Designing a minibinder against UPF0102 protein DEU29_10843

The target was UPF0102 protein DEU29_10843, from Idiomarinaceae.

Target sequence: MSKKAKGNRGEERAAAFLVENGLRIAARNFRIDGGEIDIVATSPAMFIFVEVKFRSEGSYIDALERISPAQTARIRFTAQHYLLQHGLNQHQLRLRFDVITITGPNADLYWLKDAF

Starting minibinder: PAKGQKPLTPEENKRAIEVLIRMIENGEIPVVPNLITIEPLPELSQEEIDEMRERLLKRVKEYAKQGKGIQEIIDLFTEDKLEVYFEVVARHYQ

Predicted starting complex, target first:
Amino acid sequence: MSKKAKGNRGEERAAAFLVENGLRIAARNFRIDGGEIDIVATSPAMFIFVEVKFRSEGSYIDALERISPAQTARIRFTAQHYLLQHGLNQHQLRLRFDVITITGPNADLYWLKDAF
Amino acid sequence: PAKGQKPLTPEENKRAIEVLIRMIENGEIPVVPNLITIEPLPELSQEEIDEMRERLLKRVKEYAKQGKGIQEIIDLFTEDKLEVYFEVVARHYQ
Repeated sequence: MSKKAKGNRGEERAAAFLVENGLRIAARNFRIDGGEIDIVATSPAMFIFVEVKFRSEGSYIDALERISPAQTARIRFTAQHYLLQHGLNQHQLRLRFDVITITGPNADLYWLKDAF
Repeated sequence: PAKGQKPLTPEENKRAIEVLIRMIENGEIPVVPNLITIEPLPELSQEEIDEMRERLLKRVKEYAKQGKGIQEIIDLFTEDKLEVYFEVVARHYQ
């Protein structure tokens, strides 16, 4: 299985996890020139932009500490473009930027809400 | 608690809470909520942002004293941002 196929399986697992926890998946792998968002999820009056990270080791909090300012700026930039395409008809929205990590030899999944 | 997420040990919870507190103190986690509104909300001064940080830190530390786990603390912190933000913003309209 290619590296791309393994990454897609991990993102599929993260998407399924979000649905299990009451969210709807609005988009996957949303791309513009200048950025990409792995998963866009929604609930009533909220858009949640999710970065999926894979780590060979570390705990829940190690994943939180490794959020790069440059990467978060690109995700926020990309989220603005997504909202222009899909959010223009909504008058009040909360945005949330989450991280899902899949870590360790057992591929443990951790959801870091409101991470950036 | 999220379904399908691995539970943390008590030691992992304690460490995670300590790191969260440090990250809030250092400005590494946002203390102002992300909102889009029809009428622009006032920009907060640095003093107001610092007040938000201190008030939210106080709440996180209190939740930790109550024995709450990191995942519950993050959920509460996320909602507390909204509460504290609107209290601070309300002063602009007095």

Every structure and binding outcome here was predicted by computer, not measured.

Should the binder carry D75L, the prediction went, its affinity would fall steeply. D75, in the binder's third helix, had formed a salt bridge with the target's K113. With leucine there, the binder could no longer be placed reliably, which suggests that the charge pair helped anchor it. The starting design remained the incumbent, the best so far.

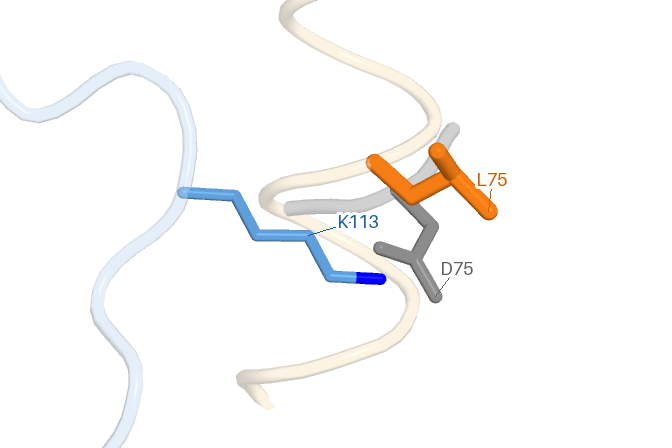
D75L beside the target's K113, with the old side chain gray, the new one orange and target residues blue. Each close-up shows one of several predicted models, with close polar atoms joined by dashes; the discussion ignores those that don't recur across predictions.

The binder was next changed by A2E, and what followed was a large predicted loss of binding. Like alanine, this glutamate in the opening loop lay against the target's F17 and W111, and it added a salt bridge to K113. Meanwhile, the binder's I70 lost the target's Y60. A charge may sit poorly beside those aromatic rings, even with a partner.

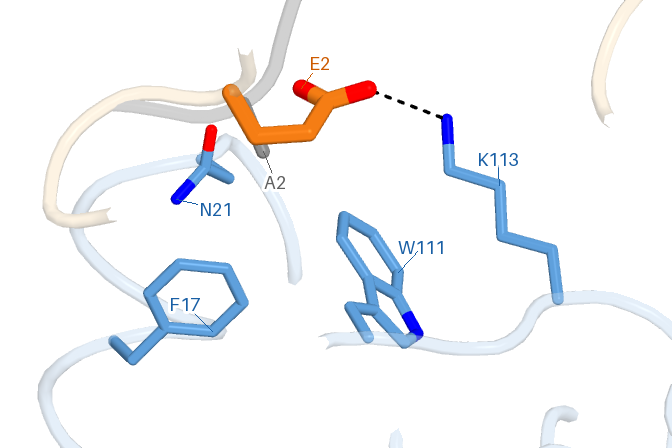
A2E with the target's F17, N21, W111 and K113.

A16L, D75S and L82E were evaluated together, giving a far looser predicted binder than the incumbent. A16, in the first helix, had touched the target's Y60, and L82, in the third, had leaned on its R94. No dependable complex emerged. Losing D75 might have been enough, but the swaps cannot be separated.

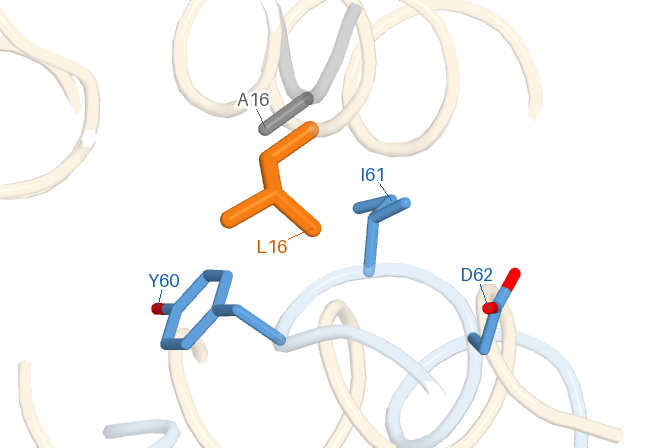
A16L, overlaid on the earlier pose, near the target's Y60, I61 and D62.

Next to the incumbent, the K81N variant was predicted to bind worse. The third-helix lysine had paired with the target's D114, whereas the shorter, neutral asparagine only grazed R94. The binder's E79 also lost its salt bridge to R94. A new contact between the binder's I36 and the target's L93 apparently could not make up for the lost charge pairs.

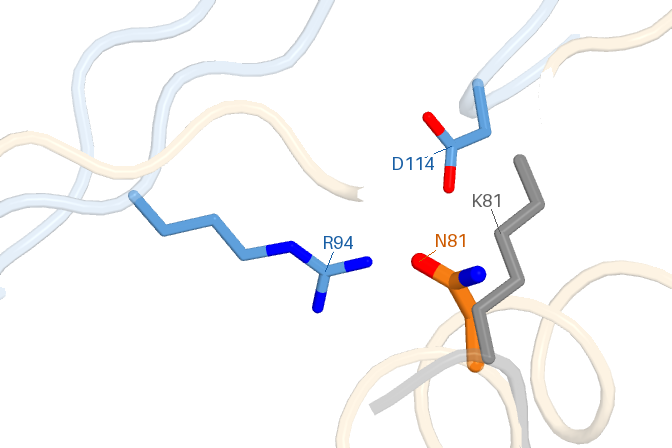
K81N with the target's R94 and D114.

Versus the incumbent, the design with K6R, L8Q and D75K was probably much the weaker binder. In the opening loop, K6 had paired with the target's D108 and rested on Y110, while L8 had touched Y60 and Y110. The variant found no convincing position. Lysine at 75 could repel the target's K113, though the loop swaps may have contributed.

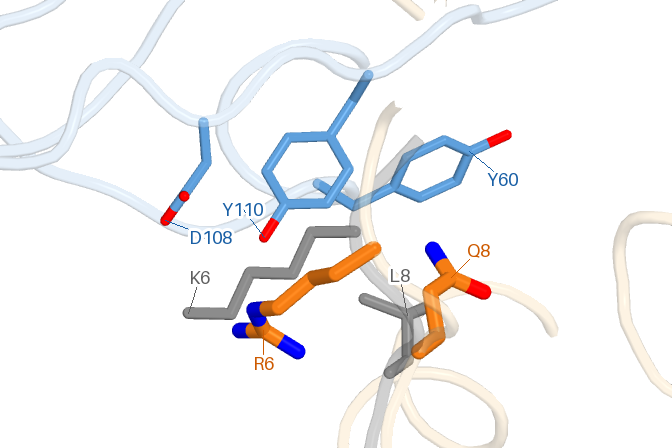
K6R and L8Q, overlaid on the earlier pose, near the target's Y60, D108 and Y110.

The A2V variant probably bound as strongly as the incumbent. Valine kept alanine's contacts with the target's F17 and W111, while the binder's K6 lay less closely against D108. This spot seemed to accept a small nonpolar side chain more readily than glutamate, but the swap earned nothing and was dropped.

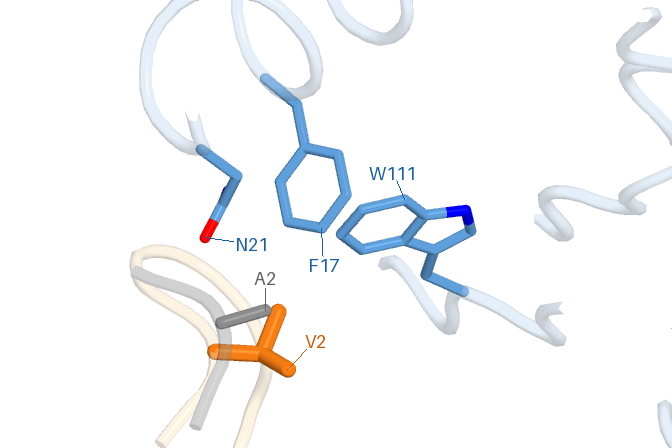
A2V with the target's F17, N21 and W111.

With A2L, K3R and D75Y on the binder, affinity was expected to fall sharply. The binding arrangement became too uncertain to read. K3 had made a backbone hydrogen bond to the target's N21, which arginine could in principle retain. The missing aspartate was again a suspect, though leucine might also have crowded position 2.

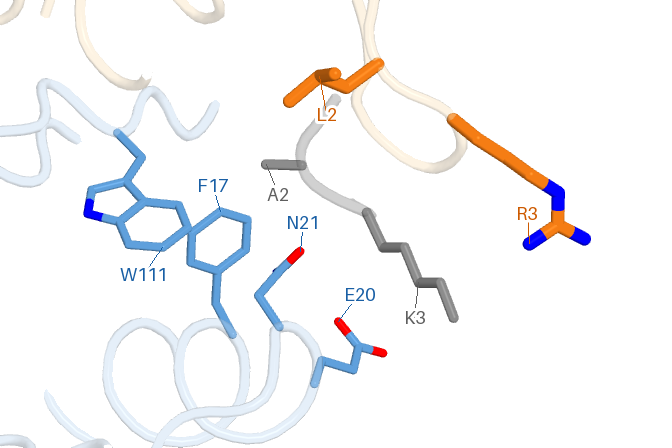
K3R and A2L, overlaid on the earlier pose, near the target's F17, E20, N21 and W111.

Changing the binder by I29V brought a severe predicted impairment. This loop residue had made no lasting contact with the target, yet removing one methylene group left no trustworthy complex. The contacts do not explain this. Perhaps isoleucine supported the binder's own fold.

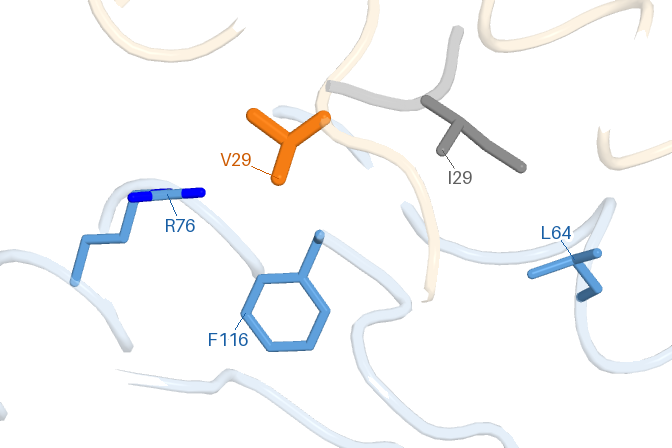
I29V, overlaid on the earlier pose, near the target's L64, R76 and F116.

Evaluating T78I gave a tighter predicted binder, which became the incumbent. In the third helix, threonine had hydrogen-bonded to the target's D114. Isoleucine gave that up, kept the backbone hydrogen bond to R94, and nestled against both K113 and D114. Elsewhere, the binder's Q5 gained contact with the target's W111, and I74 eased away from K113. Charged side chains have hydrocarbon stems, and covering them may have been worth more than the hydroxyl's bond.

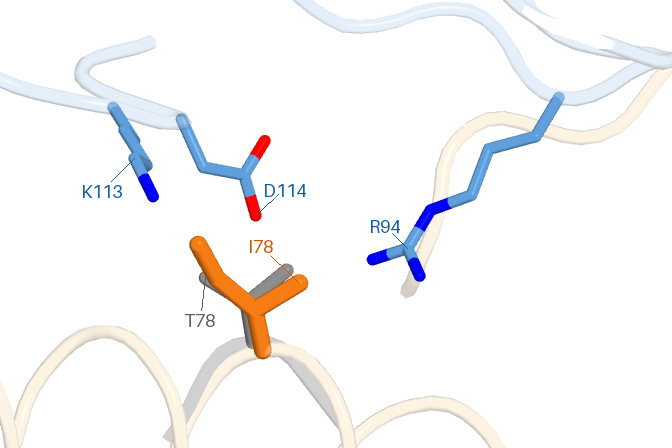
T78I with the target's R94, K113 and D114.

Next to this new incumbent, the Q71Y variant bound better in the model. Glutamine, also in the third helix, had only brushed the target's Y60, while tyrosine settled against it. A broad ring plausibly covered that aromatic side chain better than a flexible amide could. Q71Y was carried forward alongside T78I.

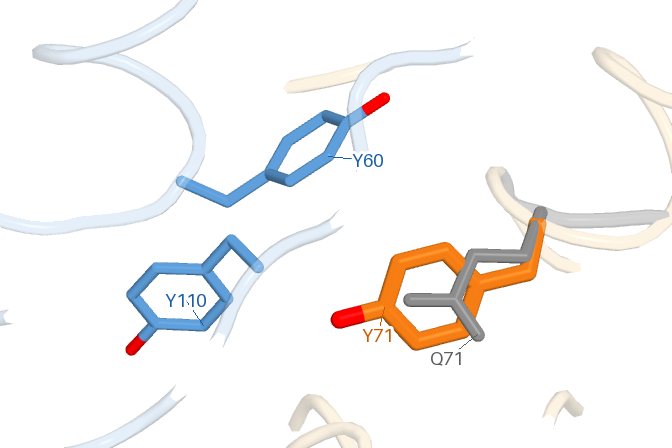
Q71Y with the target's Y60 and Y110.

Versus the incumbent, the E79V variant was probably an equally good binder. This third-helix glutamate had started out paired with the target's R94, but by now hardly reached it. Valine made no persistent contact, so there seemed little to lose or gain. E79 stayed.

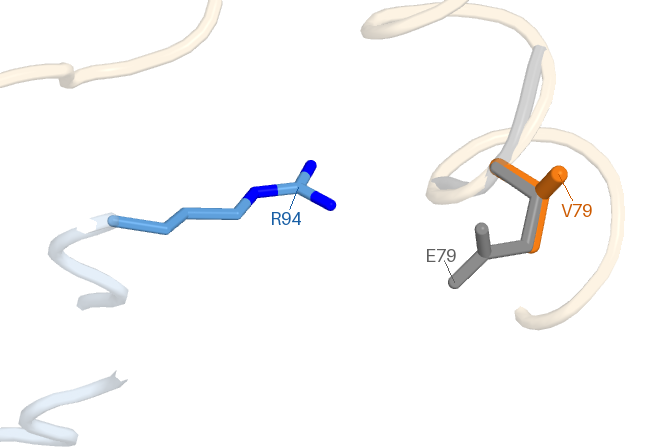
E79V beside the target's R94.

The design combining A2L, A16S and I70V probably bound far less strongly. Although D75 was intact, it had no reliable placement. The binder's A16 and I70 had both touched the target's Y60, so making one polar and the other smaller may have loosened that cluster. Leucine at position 2, beside the target's F17 and W111, could equally have been responsible.

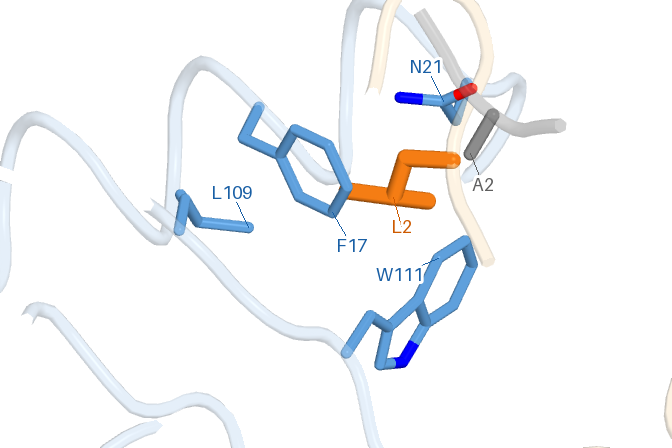
A2L, overlaid on the earlier pose, near the target's F17, N21, L109 and W111.

Should the binder carry M23K, I74V and F86D, the model indicated, its affinity would rise. In the first helix, K23 kept methionine's contact with the target's L64 and added a hydrogen bond to its backbone, as suits a long stem with a polar tip. In the third, V74 sat against the target's K113, which isoleucine had been only skimming. D86 stood clear of the target, where phenylalanine had grazed Q92.

In the opening loop, L8 gained contact with the target's Y110, while Q5 lost it and A2 lost F17. No single swap could be credited, and all three entered the incumbent.

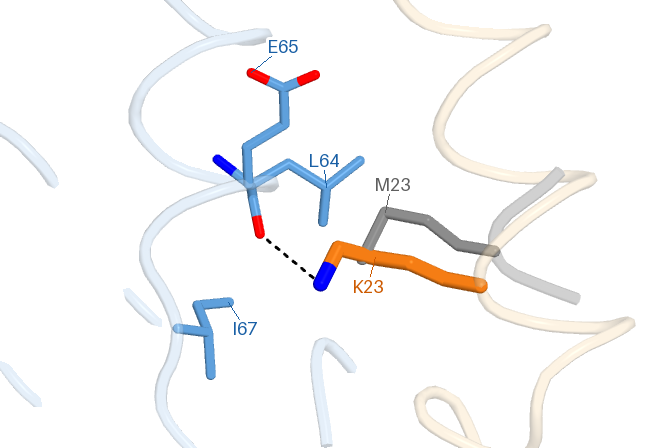
M23K with the target's L64, E65 and I67.

The binder was then changed by I36L, I38H and I78W, with no net effect on predicted binding. Positions 36 and 38, in and just beyond the binder's strand, kept their backbone hydrogen bonds to the target's L93 and H91. L36 traded side-chain contacts with the target's L88 and L95 for L93, and H38 added a hydrogen bond to the backbone of Q90. W78 spread across the target's M46, R94, R96 and D114 but left K113. The binder's A2 regained F17, while L82 lost R94. Gains and losses may have cancelled, and the incumbent stood.

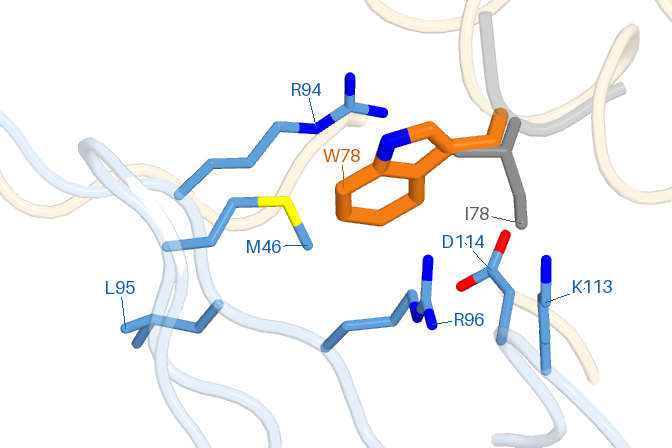
I78W with the target's M46, R94, L95, R96, K113 and D114.

E79D, when evaluated, was predicted to be about as tight a binder as the incumbent. Neither acid held a contact with the target, although the binder's L82 slipped off R94. As with valine, position 79 appeared to matter little, and the swap was not kept.

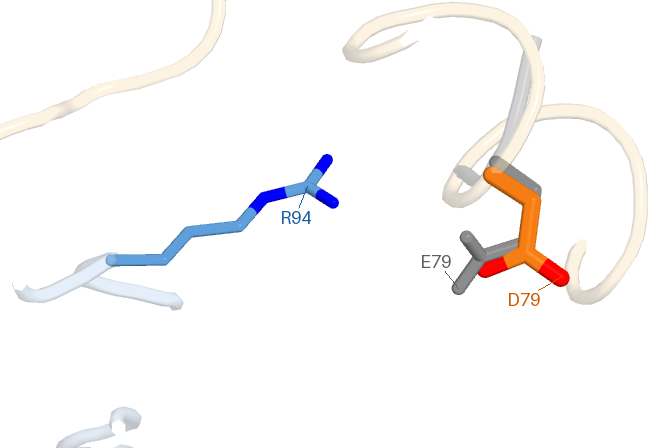
E79D beside the target's R94.

Next to the incumbent, the design with K3N, N34L and Y71V was expected to bind worse. N3 preserved the backbone hydrogen bond to the target's N21. L34, just before the binder's strand, kept its backbone pairing with the target's L95 and also reached F97. V71, however, fell short of Y60. Elsewhere, the binder's Q5 regained Y110 and L82 lost R94. Given the earlier gain from Q71Y, removing the ring is the likeliest cause, though it was not isolated.

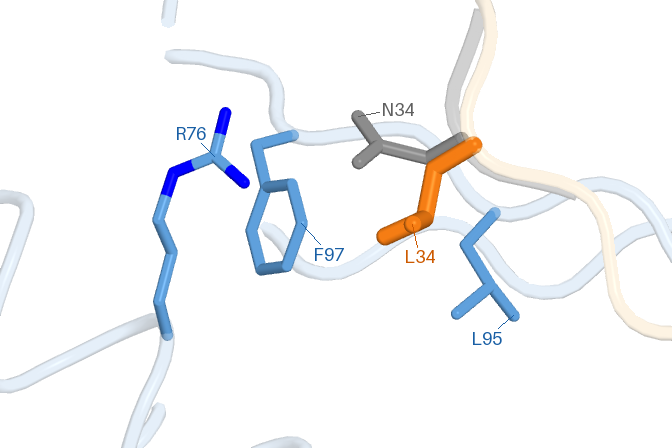
N34L with the target's R76, L95 and F97.

Versus the incumbent, the E12Q variant was probably just as good a binder. Both glutamate and glutamine rested against the target's I61 from the first helix, suggesting that their similar shape mattered more than charge. E12 was retained.

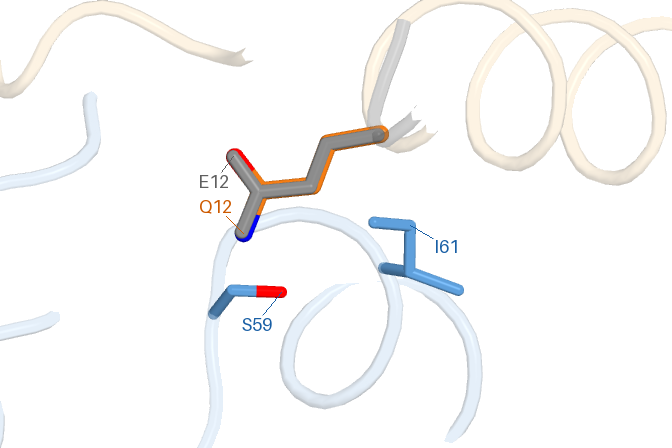
E12Q with the target's S59 and I61.

The K3E variant probably bound about as strongly as the incumbent. The backbone hydrogen bond to the target's N21 disappeared, and glutamate only lightly touched F17 and N21. That bond therefore seemed dispensable, but the swap offered no advantage and was left out.

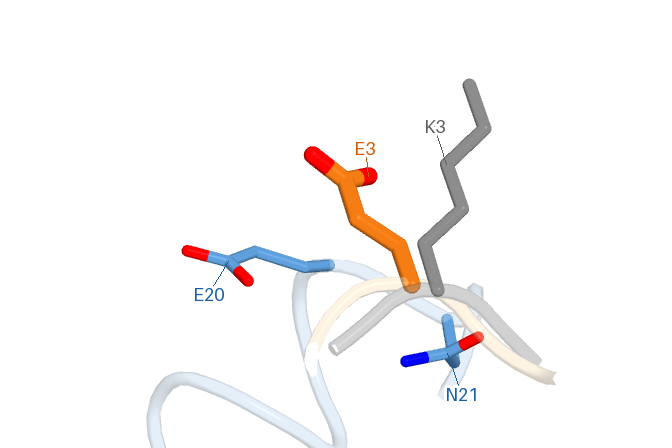
K3E with the target's E20 and N21.

The best design overall carried M23K, Q71Y, I74V, T78I and F86D. It was predicted to bind far better than the starting design, with a confidently modelled interface.

Final minibinder: PAKGQKPLTPEENKRAIEVLIRKIENGEIPVVPNLITIEPLPELSQEEIDEMRERLLKRVKEYAKQGKGIYEIVDLFIEDKLEVYDEVVARHYQ

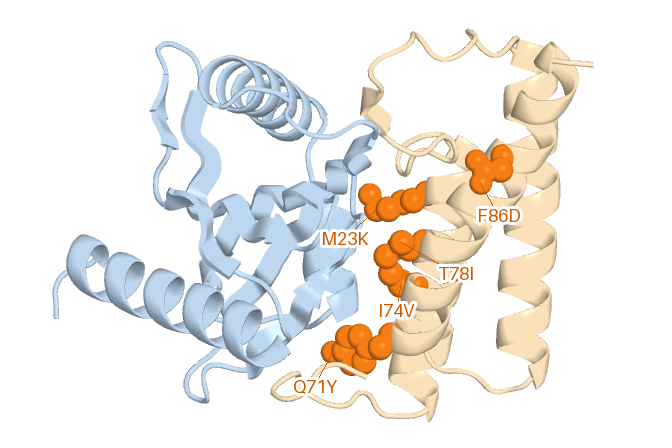
The final complex, with the target pale blue, the binder pale orange and side chains that differ from the start as orange spheres.

For this target, the predictions favor a third helix that matches the charges of K113 and D114, with aspartate at binder position 75 and lysine at 81. Between them, they prefer nonpolar isoleucine to threonine at 78. The target's Y60 appears to want an aromatic partner at binder position 71, with nonpolar L8, A16 and I70 around it. Binder residues 34, 36 and 38 pair through their backbones with the target's L95, L93 and H91, an arrangement that survived side-chain changes. The opening loop covers the target's F17, Y110 and W111, with a small nonpolar residue favored at position 2. Lysine at 23, valine at 74 and aspartate at 86 are supported only as a set.

The predictions argue against replacing the binder's D75, putting asparagine at 81 or glutamate at 2, and trimming I29, however idle it looks at the interface. Binder positions 3, 12 and 79 tolerated the swaps tried there alone, but offered no predicted gain.